# Reading an antibody interface with HypA, substitution by substitution

The starting design is an antibody Fv against HypA, a bacterial hydrogenase maturation factor.

Target: MSICEGILQVMEEQAASQQFKRVKSVWLEIGPLAGVELDALRFGFDVVTRDSLADGARLEIIEMPGTAWCLACSKSVPIRQRFDACPECGSFQLQITGGDELRIKELEVD

Starting Fv: VH: QVQLVQSGAEVKKPGASVKVSCKAFGYVILLYRTHWVRQAPGQGLEWVGWINNLNGETNYAQKFQGRVTMTRDTSISTAYMELSRLRSDDTAVYYCARSDQESKALDIWGQGTMVTVSS VL: DIQMTQSPSSVSASVGDRVTIACRASESIDNNLNWYQQRPGKAPQLLIYAASTLQSGVPSRFSGSGSGTDFTLTINSLQPEDFATYYCQQNLTSPPTFGGGTKLEIK

Co-folded model of the target and the binder:
Amino acid sequence: MSICEGILQVMEEQAASQQFKRVKSVWLEIGPLAGVELDALRFGFDVVTRDSLADGARLEIIEMPGTAWCLACSKSVPIRQRFDACPECGSFQLQITGGDELRIKELEVD
Amino acid sequence: QVQLVQSGAEVKKPGASVKVSCKAFGYVILLYRTHWVRQAPGQGLEWVGWINNLNGETNYAQKFQGRVTMTRDTSISTAYMELSRLRSDDTAVYYCARSDQESKALDIWGQGTMVTVSS
Amino acid sequence: DIQMTQSPSSVSASVGDRVTIACRASESIDNNLNWYQQRPGKAPQLLIYAASTLQSGVPSRFSGSGSGTDFTLTINSLQPEDFATYYCQQNLTSPPTFGGGTKLEIK
């Protein structure tokens, strides 16, 4: 199942539970570590949602920050990629704490 | 309503394998991680690992590395944990749990699956 | 790994009492501390996350405090349903680790 098909499935389940029939806009929160290529996502979204409740819907992407805990510094630091070094001390002893989000923040329906 | 429903109790002999299922209702597991936590009789909680249901990435506690495999089938909203080369000290209740996307806390738990390993 | 130490391992109390349970992390975890309640024969349930934020549906007699390494769970005016085992858990780093549990028994 592709990411876009998964997003469509979430919208369909929301429509059944909250009883709406059309989606006009979709806001997604996506982190840099979610493994999502944004241009490919936008293109796949248009293709996958064709003839669905979200056909022609506007897709808005909110990019979330990457964060990690540095075990050497004992503090939270920003990161951009998996396996980055700590920007403060250069240690590779980091554990990812944020930036792997892929979720629907908001739907505009009707 | 959101819930996790696990497969039924299992009795196994040492050396066998067990596969526990965890079916989600009321949410799509693709966008969440599923954790597995076990509890031996009369003991505390012990984290086994998680699976990222989006991409299949897993993270296992060191003591289970090489014996545990976590998988998922997002088309039926189900996560799985398989534990091999069972020993008597693997006797425990095995829980699946969802981690909340914001807090990362385990906000929804399955009912637990008792796995008994005896000769 | 970050070790979590709970104390006491058990406590006896009466309905209406105030109880505090301590949890200490082996290194700073900021506010990345969760509390779970487990009634006999049941799955754990999330009570508090981020050290002090009550999960939806949890009674206000529960509260959490602390940051860094030292944390407490407080139960004001114990009710019969509060007799259970309580676990803290850090969720800052992998592996997320649990405390050993505190069993709350009726006196």

Binder residues carry HC or LC for heavy or light chain, and all others belong to HypA. Numbering is sequential along each chain. Every structure and binding outcome here is a prediction, with no experiment behind it.

HC Val28, HC Leu31 and HC Leu54 lie against a hydrophobic surface formed by HypA's helical Ile3 and Val10 and its strand residue Leu102. HC Arg33 and HC Lys104 form salt bridges with Asp100, HC Glu57 with Arg82, and HC Glu102 with Arg103. On the light chain, CDR-L3 meets Trp69 and Gln95. The best design so far is called the parent, and each candidate is made from it and compared with it.

## LC Leu92Asp/Ser94Met

With LC Leu92Asp/Ser94Met, the complex is predicted to form less readily, so the parent stays. In the parent's CDR-L3, LC Leu92 rests on Trp69 and LC Ser94 makes a backbone hydrogen bond to Gln95. The candidate cannot be placed reliably, leaving its contacts unknown. Trading a hydrophobic partner of tryptophan for a carboxylate could be costly, but the two substitutions are not separated.

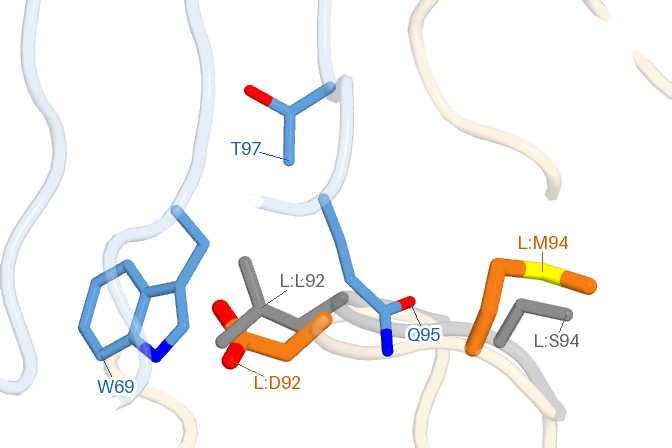
LC Leu92Asp/Ser94Met laid onto the parent's pose, with old side chains gray, new ones orange, and HypA Trp69, Gln95 and Thr97 blue. Dashes in these pictures mark polar contacts in a single prediction; the description keeps to bonds found in a majority of the models.

## HC Val28Ile/LC Ser28Gly

For HC Val28Ile/LC Ser28Gly, predicted affinity is down, and neither is kept. HC Val28 in CDR-H1 sits against Val10, while LC Ser28 in CDR-L1 only grazes Trp69. Isoleucine adds bulk and glycine adds backbone freedom, but with no dependable model of this complex, contacts cannot say which matters.

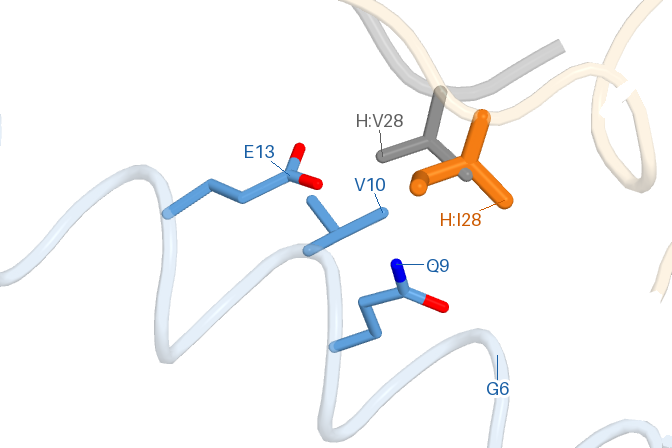
HC Val28Ile beside HypA Gly6, Gln9, Val10 and Glu13.

## HC Arg33Lys

The short version for HC Arg33Lys: much better predicted binding, and a new parent. The CDR-H1 arginine pairs with Asp100 but also sits near the positive Arg82. Lysine keeps the salt bridge without that close approach, so relief of repulsion is a plausible explanation.

The surroundings shift too. HC Asn52 gains a hydrogen bond to the Asp100 backbone, and HC Leu54 trades Leu102 for Glu101. The improvement comes even though HC Glu57 approaches the like-charged Asp100, HC Lys104 loses its bridge to Asp100, and LC Thr93 leaves Gln95.

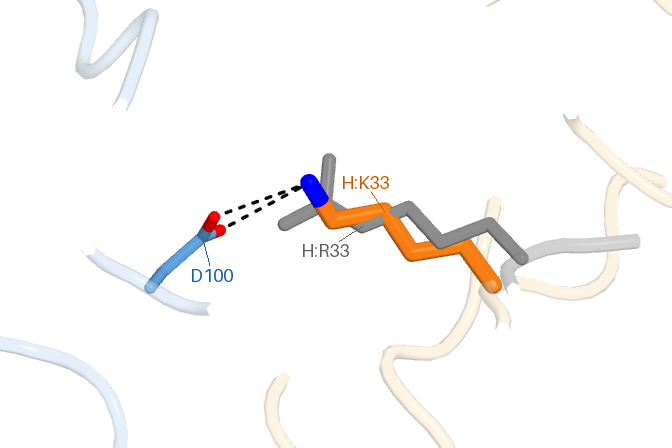
HC Arg33Lys next to HypA Asp100.

## HC Leu30Phe

The HC Leu30Phe variant is expected to bind far less avidly than the parent and is dropped. Leucine at this CDR-H1 position contacts Ile3, and phenylalanine reaches Met1 and Gly6 as well. However, HC Asn52 loses its hydrogen bond and HC Leu54 moves from Glu101 back to Leu102. The rigid ring may win its extra contacts by displacing the neighbouring loop.

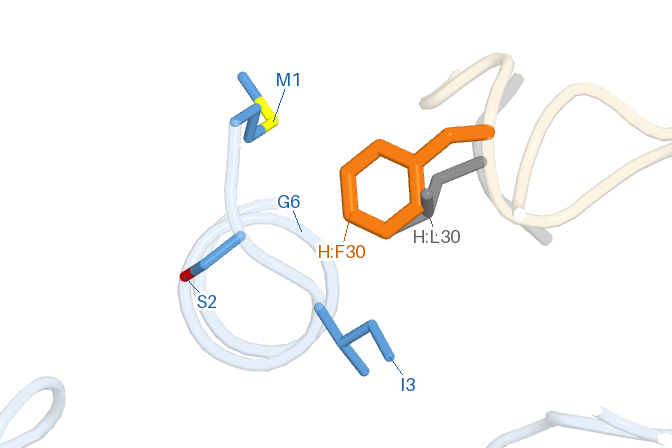
HC Leu30Phe with HypA Met1, Ser2, Ile3 and Gly6.

## HC Tyr27Phe/Asn52Leu

After HC Tyr27Phe/Asn52Leu, the modelled complex forms less readily, and the parent stands. Either ring at HC 27 in CDR-H1 only brushes Glu13. In CDR-H2, HC Leu52 still touches Asp100 but lacks the amide that bonded to its backbone. HC Leu30 gains Gly6, while HC Leu54 loses Glu101. The missing hydrogen bond is a reasonable suspect, although neither substitution is tested alone.

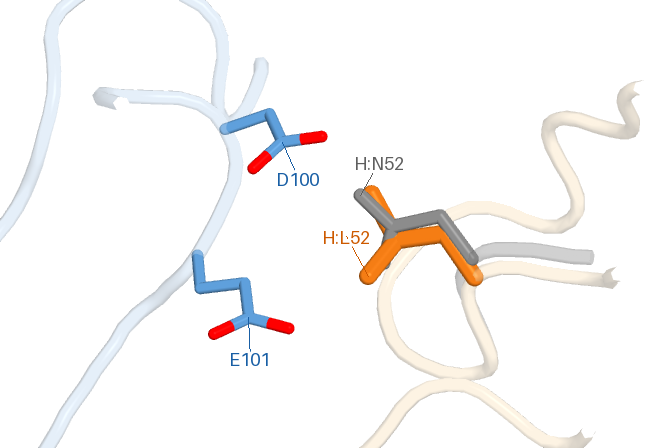
HC Asn52Leu beside HypA Asp100 and Glu101.

## HC Gly26Arg/Asn55Arg

Computed affinity for HC Gly26Arg/Asn55Arg is sharply down, so the pair is discarded. HC 26 in CDR-H1 makes only marginal contact with Glu13 before and after. In CDR-H2, HC Asn55 hydrogen-bonds to the Ala34 backbone, whereas arginine lies against Ala34 and brings its charge near Arg82. HC Leu54 also loses Glu101. Repulsion may contribute, as may the loss of a flexible glycine.

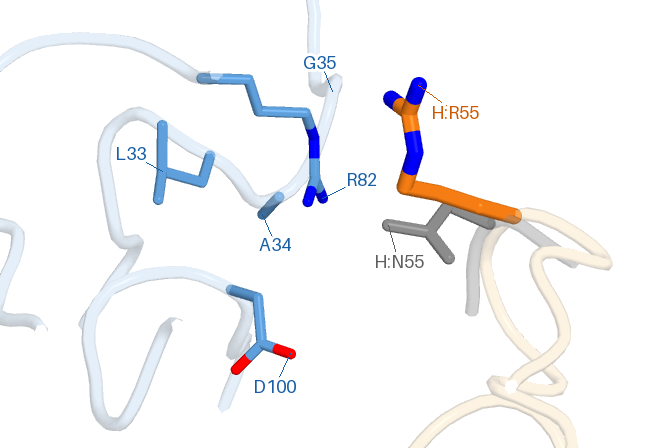
HC Asn55Arg among HypA Leu33, Ala34, Gly35, Arg82 and Asp100.

## HC Leu54Ile

In brief, HC Leu54Ile gives worse predicted binding, and leucine stays. From CDR-H2, leucine spans Ile3, Ala34 and Glu101. Isoleucine keeps Glu101 and picks up Leu102 but gives up the other two. Since the side chains are the same size, shape probably matters: branching nearer the backbone appears to suit this site less well.

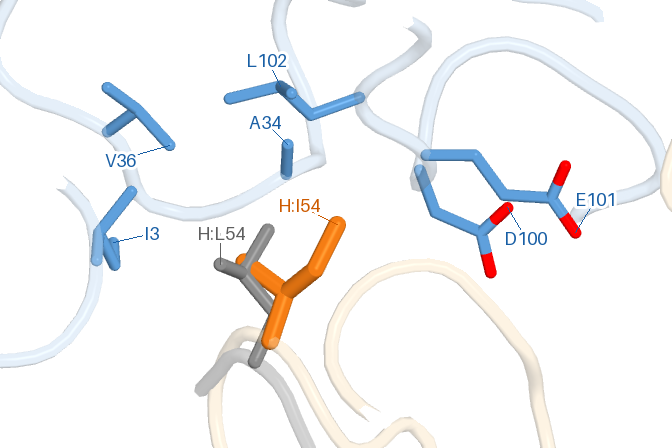
HC Leu54Ile with HypA Ile3, Ala34, Glu101 and Leu102.

## HC Val28Phe

The HC Val28Phe variant is predicted to bind much less avidly than the parent and goes no further. Valine in CDR-H1 now fits against Gly6, Gln9 and Val10 on the helix. Phenylalanine retains the first two but loses Val10, the hydrophobic side chain of the three. This suggests a close approach with little room for a ring.

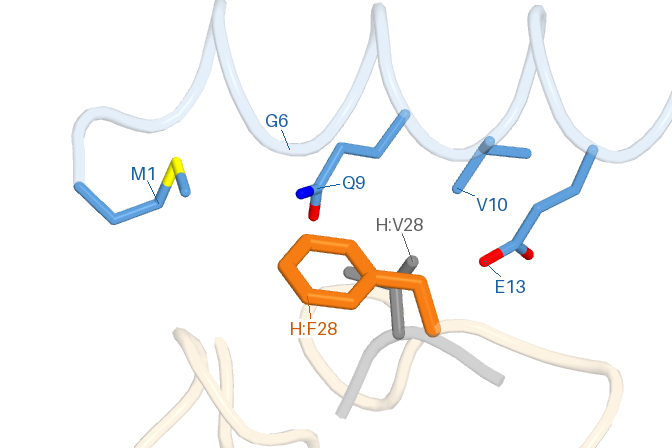
HC Val28Phe near HypA Gly6, Gln9 and Val10.

## LC Asp30Ile/Thr93Ile

With LC Asp30Ile/Thr93Ile, the complex is expected to form more readily, and both substitutions carry forward. LC Asp30 in CDR-L1 has no consistent partner, whereas isoleucine there reaches Trp69. In CDR-L3, LC Ile93 keeps threonine's contact with Trp69 and adds Leu71. Replacing polar groups with hydrocarbon plausibly covers this nonpolar patch better, though the credit belongs to the pair.

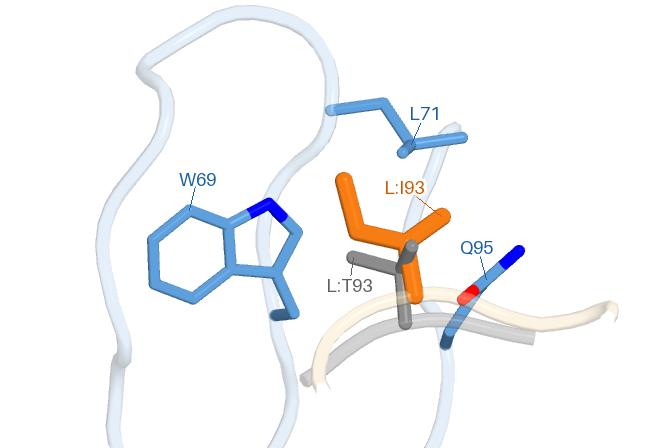
LC Thr93Ile beside HypA Trp69, Leu71 and Gln95.

## HC Leu31Phe

For HC Leu31Phe, predicted affinity is up, making this candidate the parent. Leucine at this CDR-H1 position contacts only Leu102. Phenylalanine touches Gly6, Ile7 and Val10 on the helix, plus Leu102 and Ile104 on the strand, while HC Val28 gives up Gly6. The ring seems to fill a hydrophobic groove between helix and strand that leucine leaves partly empty.

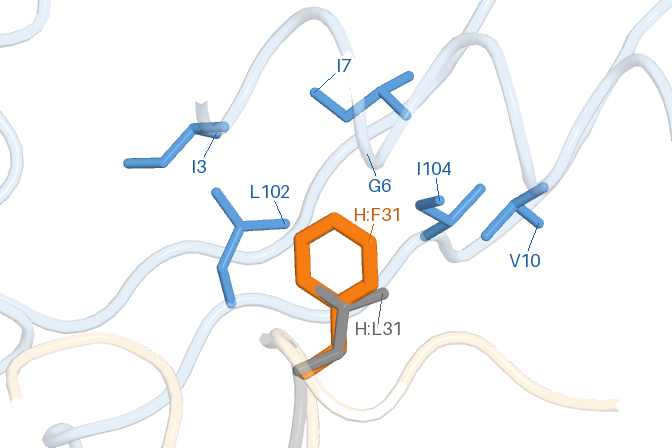
HC Leu31Phe among HypA Gly6, Ile7, Val10, Leu102 and Ile104.

## HC Phe31Leu/Asn53Pro

The short version for HC Phe31Leu/Asn53Pro: far worse predicted binding, so the parent is retained. Back as leucine, HC 31 holds only Leu102. HC 53 in CDR-H2 has no lasting target contact as either residue. HC Val28 regains Gly6 and HC Leu54 adds Val36, but HC Lys33 loses a salt bridge it makes with Glu101 in the parent. Removing the ring probably explains part of the drop, given its effect alone, and proline may add to it by constraining the loop.

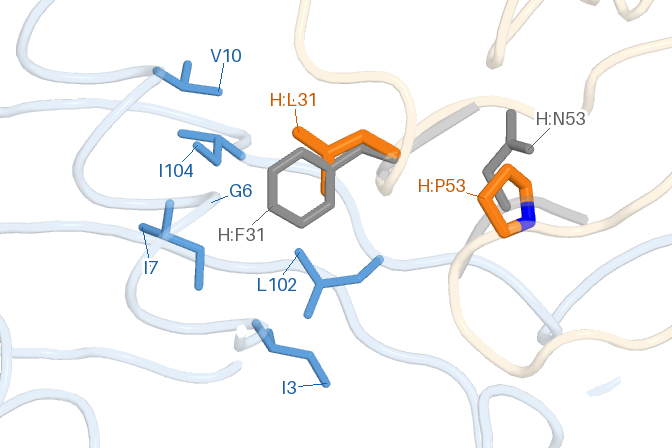
HC Phe31Leu/Asn53Pro with HypA Gly6, Ile7, Val10, Leu102 and Ile104.

## HC Leu30Met

The HC Leu30Met variant is expected to bind about as well as the parent, which stays. Methionine extends this CDR-H1 contact from Ile3 to include Met1, Ser2 and Gly6, while framework residue HC Thr74 loses a hydrogen bond to the Met1 backbone. Those changes may offset each other. A flexible chain seems easier to accommodate here than phenylalanine, but with neither does wider contact bring a benefit.

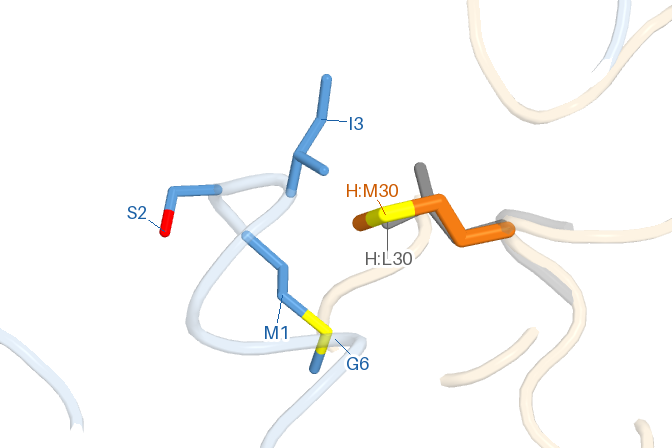
HC Leu30Met beside HypA Met1, Ser2, Ile3 and Gly6.

## HC Asn55Val/Glu57Asp

After HC Asn55Val/Glu57Asp, the modelled complex forms about as readily, and the pair is not adopted. Both sit in CDR-H2. In this parent HC Asn55 only skims Leu33, Ala34 and Arg82, so valine, which settles on Ala34, may have little to replace. HC Asp57 keeps the Arg82 salt bridge and avoids glutamate's closeness to Asp100. HC Phe31 loses Ile104, possibly cancelling any gain.

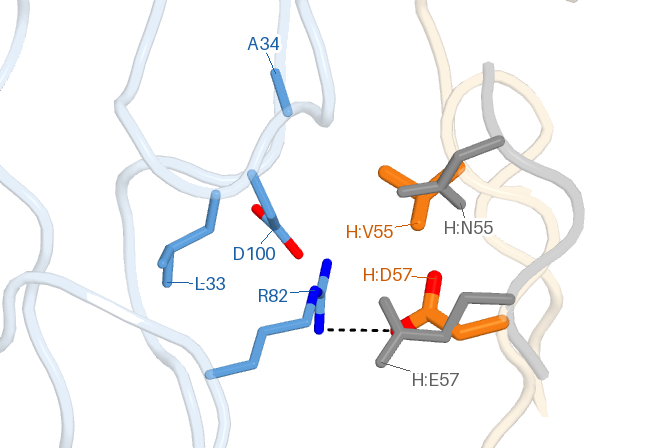
HC Asn55Val/Glu57Asp near HypA Leu33, Ala34, Arg82 and Asp100.

## HC Glu57Tyr

Computed affinity for HC Glu57Tyr is essentially flat, leaving the parent in place. The CDR-H2 glutamate is attracted to Arg82 but lies near the negative Asp100. Tyrosine drops both charge interactions and leans against Arg82 instead. Either packing compensates, or the salt bridge is worth little in these mixed surroundings.

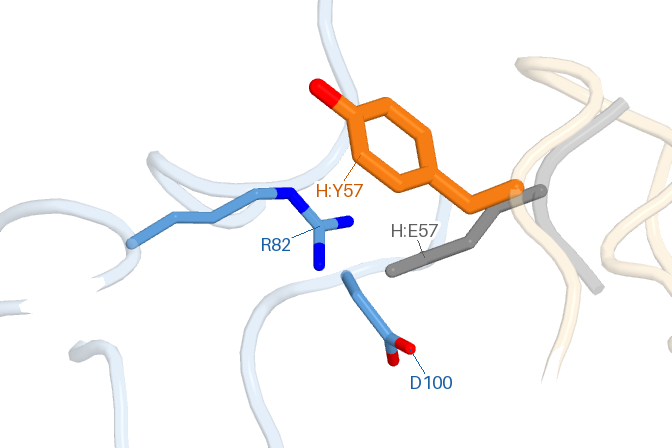
HC Glu57Tyr with HypA Arg82 and Asp100.

## HC Glu102Asp

In brief, HC Glu102Asp brings no clear change in predicted binding and is not kept. Glutamate in CDR-H3 both lies along Arg103 and pairs with its charge. The shorter aspartate keeps only the salt bridge, and HC Phe31 loses Ile104. Between these two acids, length seems to matter little.

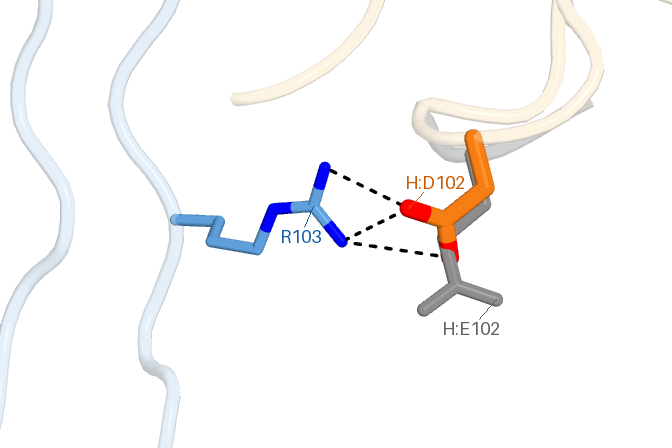
HC Glu102Asp next to HypA Arg103.

## HC Glu57Asp

The HC Glu57Asp variant is predicted to bind about as well as the parent, so glutamate remains. On its own, the CDR-H2 aspartate again bridges to Arg82 while staying clear of Asp100. Elsewhere, HC Glu102 loses its packing against Arg103. Together with the tyrosine result, this suggests that the nearby Asp100 is no great burden on HC 57.

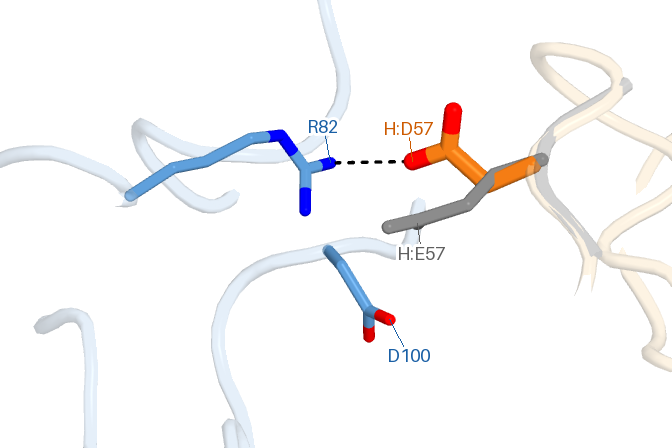
HC Glu57Asp beside HypA Arg82 and Asp100.

## The resulting design

The best design overall carries HC Leu31Phe/Arg33Lys and LC Asp30Ile/Thr93Ile. It is predicted to bind far better than the start, and its interface is modelled with confidence.

Final Fv: VH: QVQLVQSGAEVKKPGASVKVSCKAFGYVILFYKTHWVRQAPGQGLEWVGWINNLNGETNYAQKFQGRVTMTRDTSISTAYMELSRLRSDDTAVYYCARSDQESKALDIWGQGTMVTVSS VL: DIQMTQSPSSVSASVGDRVTIACRASESIINNLNWYQQRPGKAPQLLIYAASTLQSGVPSRFSGSGSGTDFTLTINSLQPEDFATYYCQQNLISPPTFGGGTKLEIK

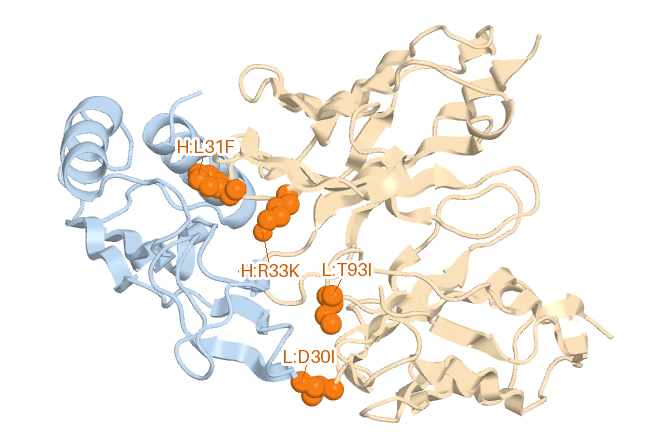
The whole final complex, with HypA pale blue, the Fv pale orange, and the side chains that differ from the start as orange spheres.

## What HypA wants from a binder

The predictions favor two well-fitted hydrophobic patches. At the helix and adjacent strand, that means phenylalanine at HC 31, a compact valine at HC 28, leucine at HC 54, and leucine or methionine at HC 30. Around Trp69 and Leu71, it means isoleucines at LC 30 and LC 93, tested only together, alongside LC Leu92.

Among the polar contacts, they favor lysine at HC 33, facing Asp100 and Glu101. The best model also keeps HC Asn52 bonded to the Asp100 backbone, HC Gln101 to the Leu102 backbone, and HC Lys104 paired with Glu101. Either acid serves at HC 102 opposite Arg103, and HC 57 accepts glutamate, aspartate or tyrosine opposite Arg82.

The predictions argue against phenylalanine at HC 28 or HC 30, isoleucine at HC 54, and arginine close to Arg82. Paired substitutions give more tentative warnings about aspartate at LC 92, leucine at HC 52 and proline at HC 53. Added bulk is favored where HypA appears to have room for it, and touching more residues is not enough by itself.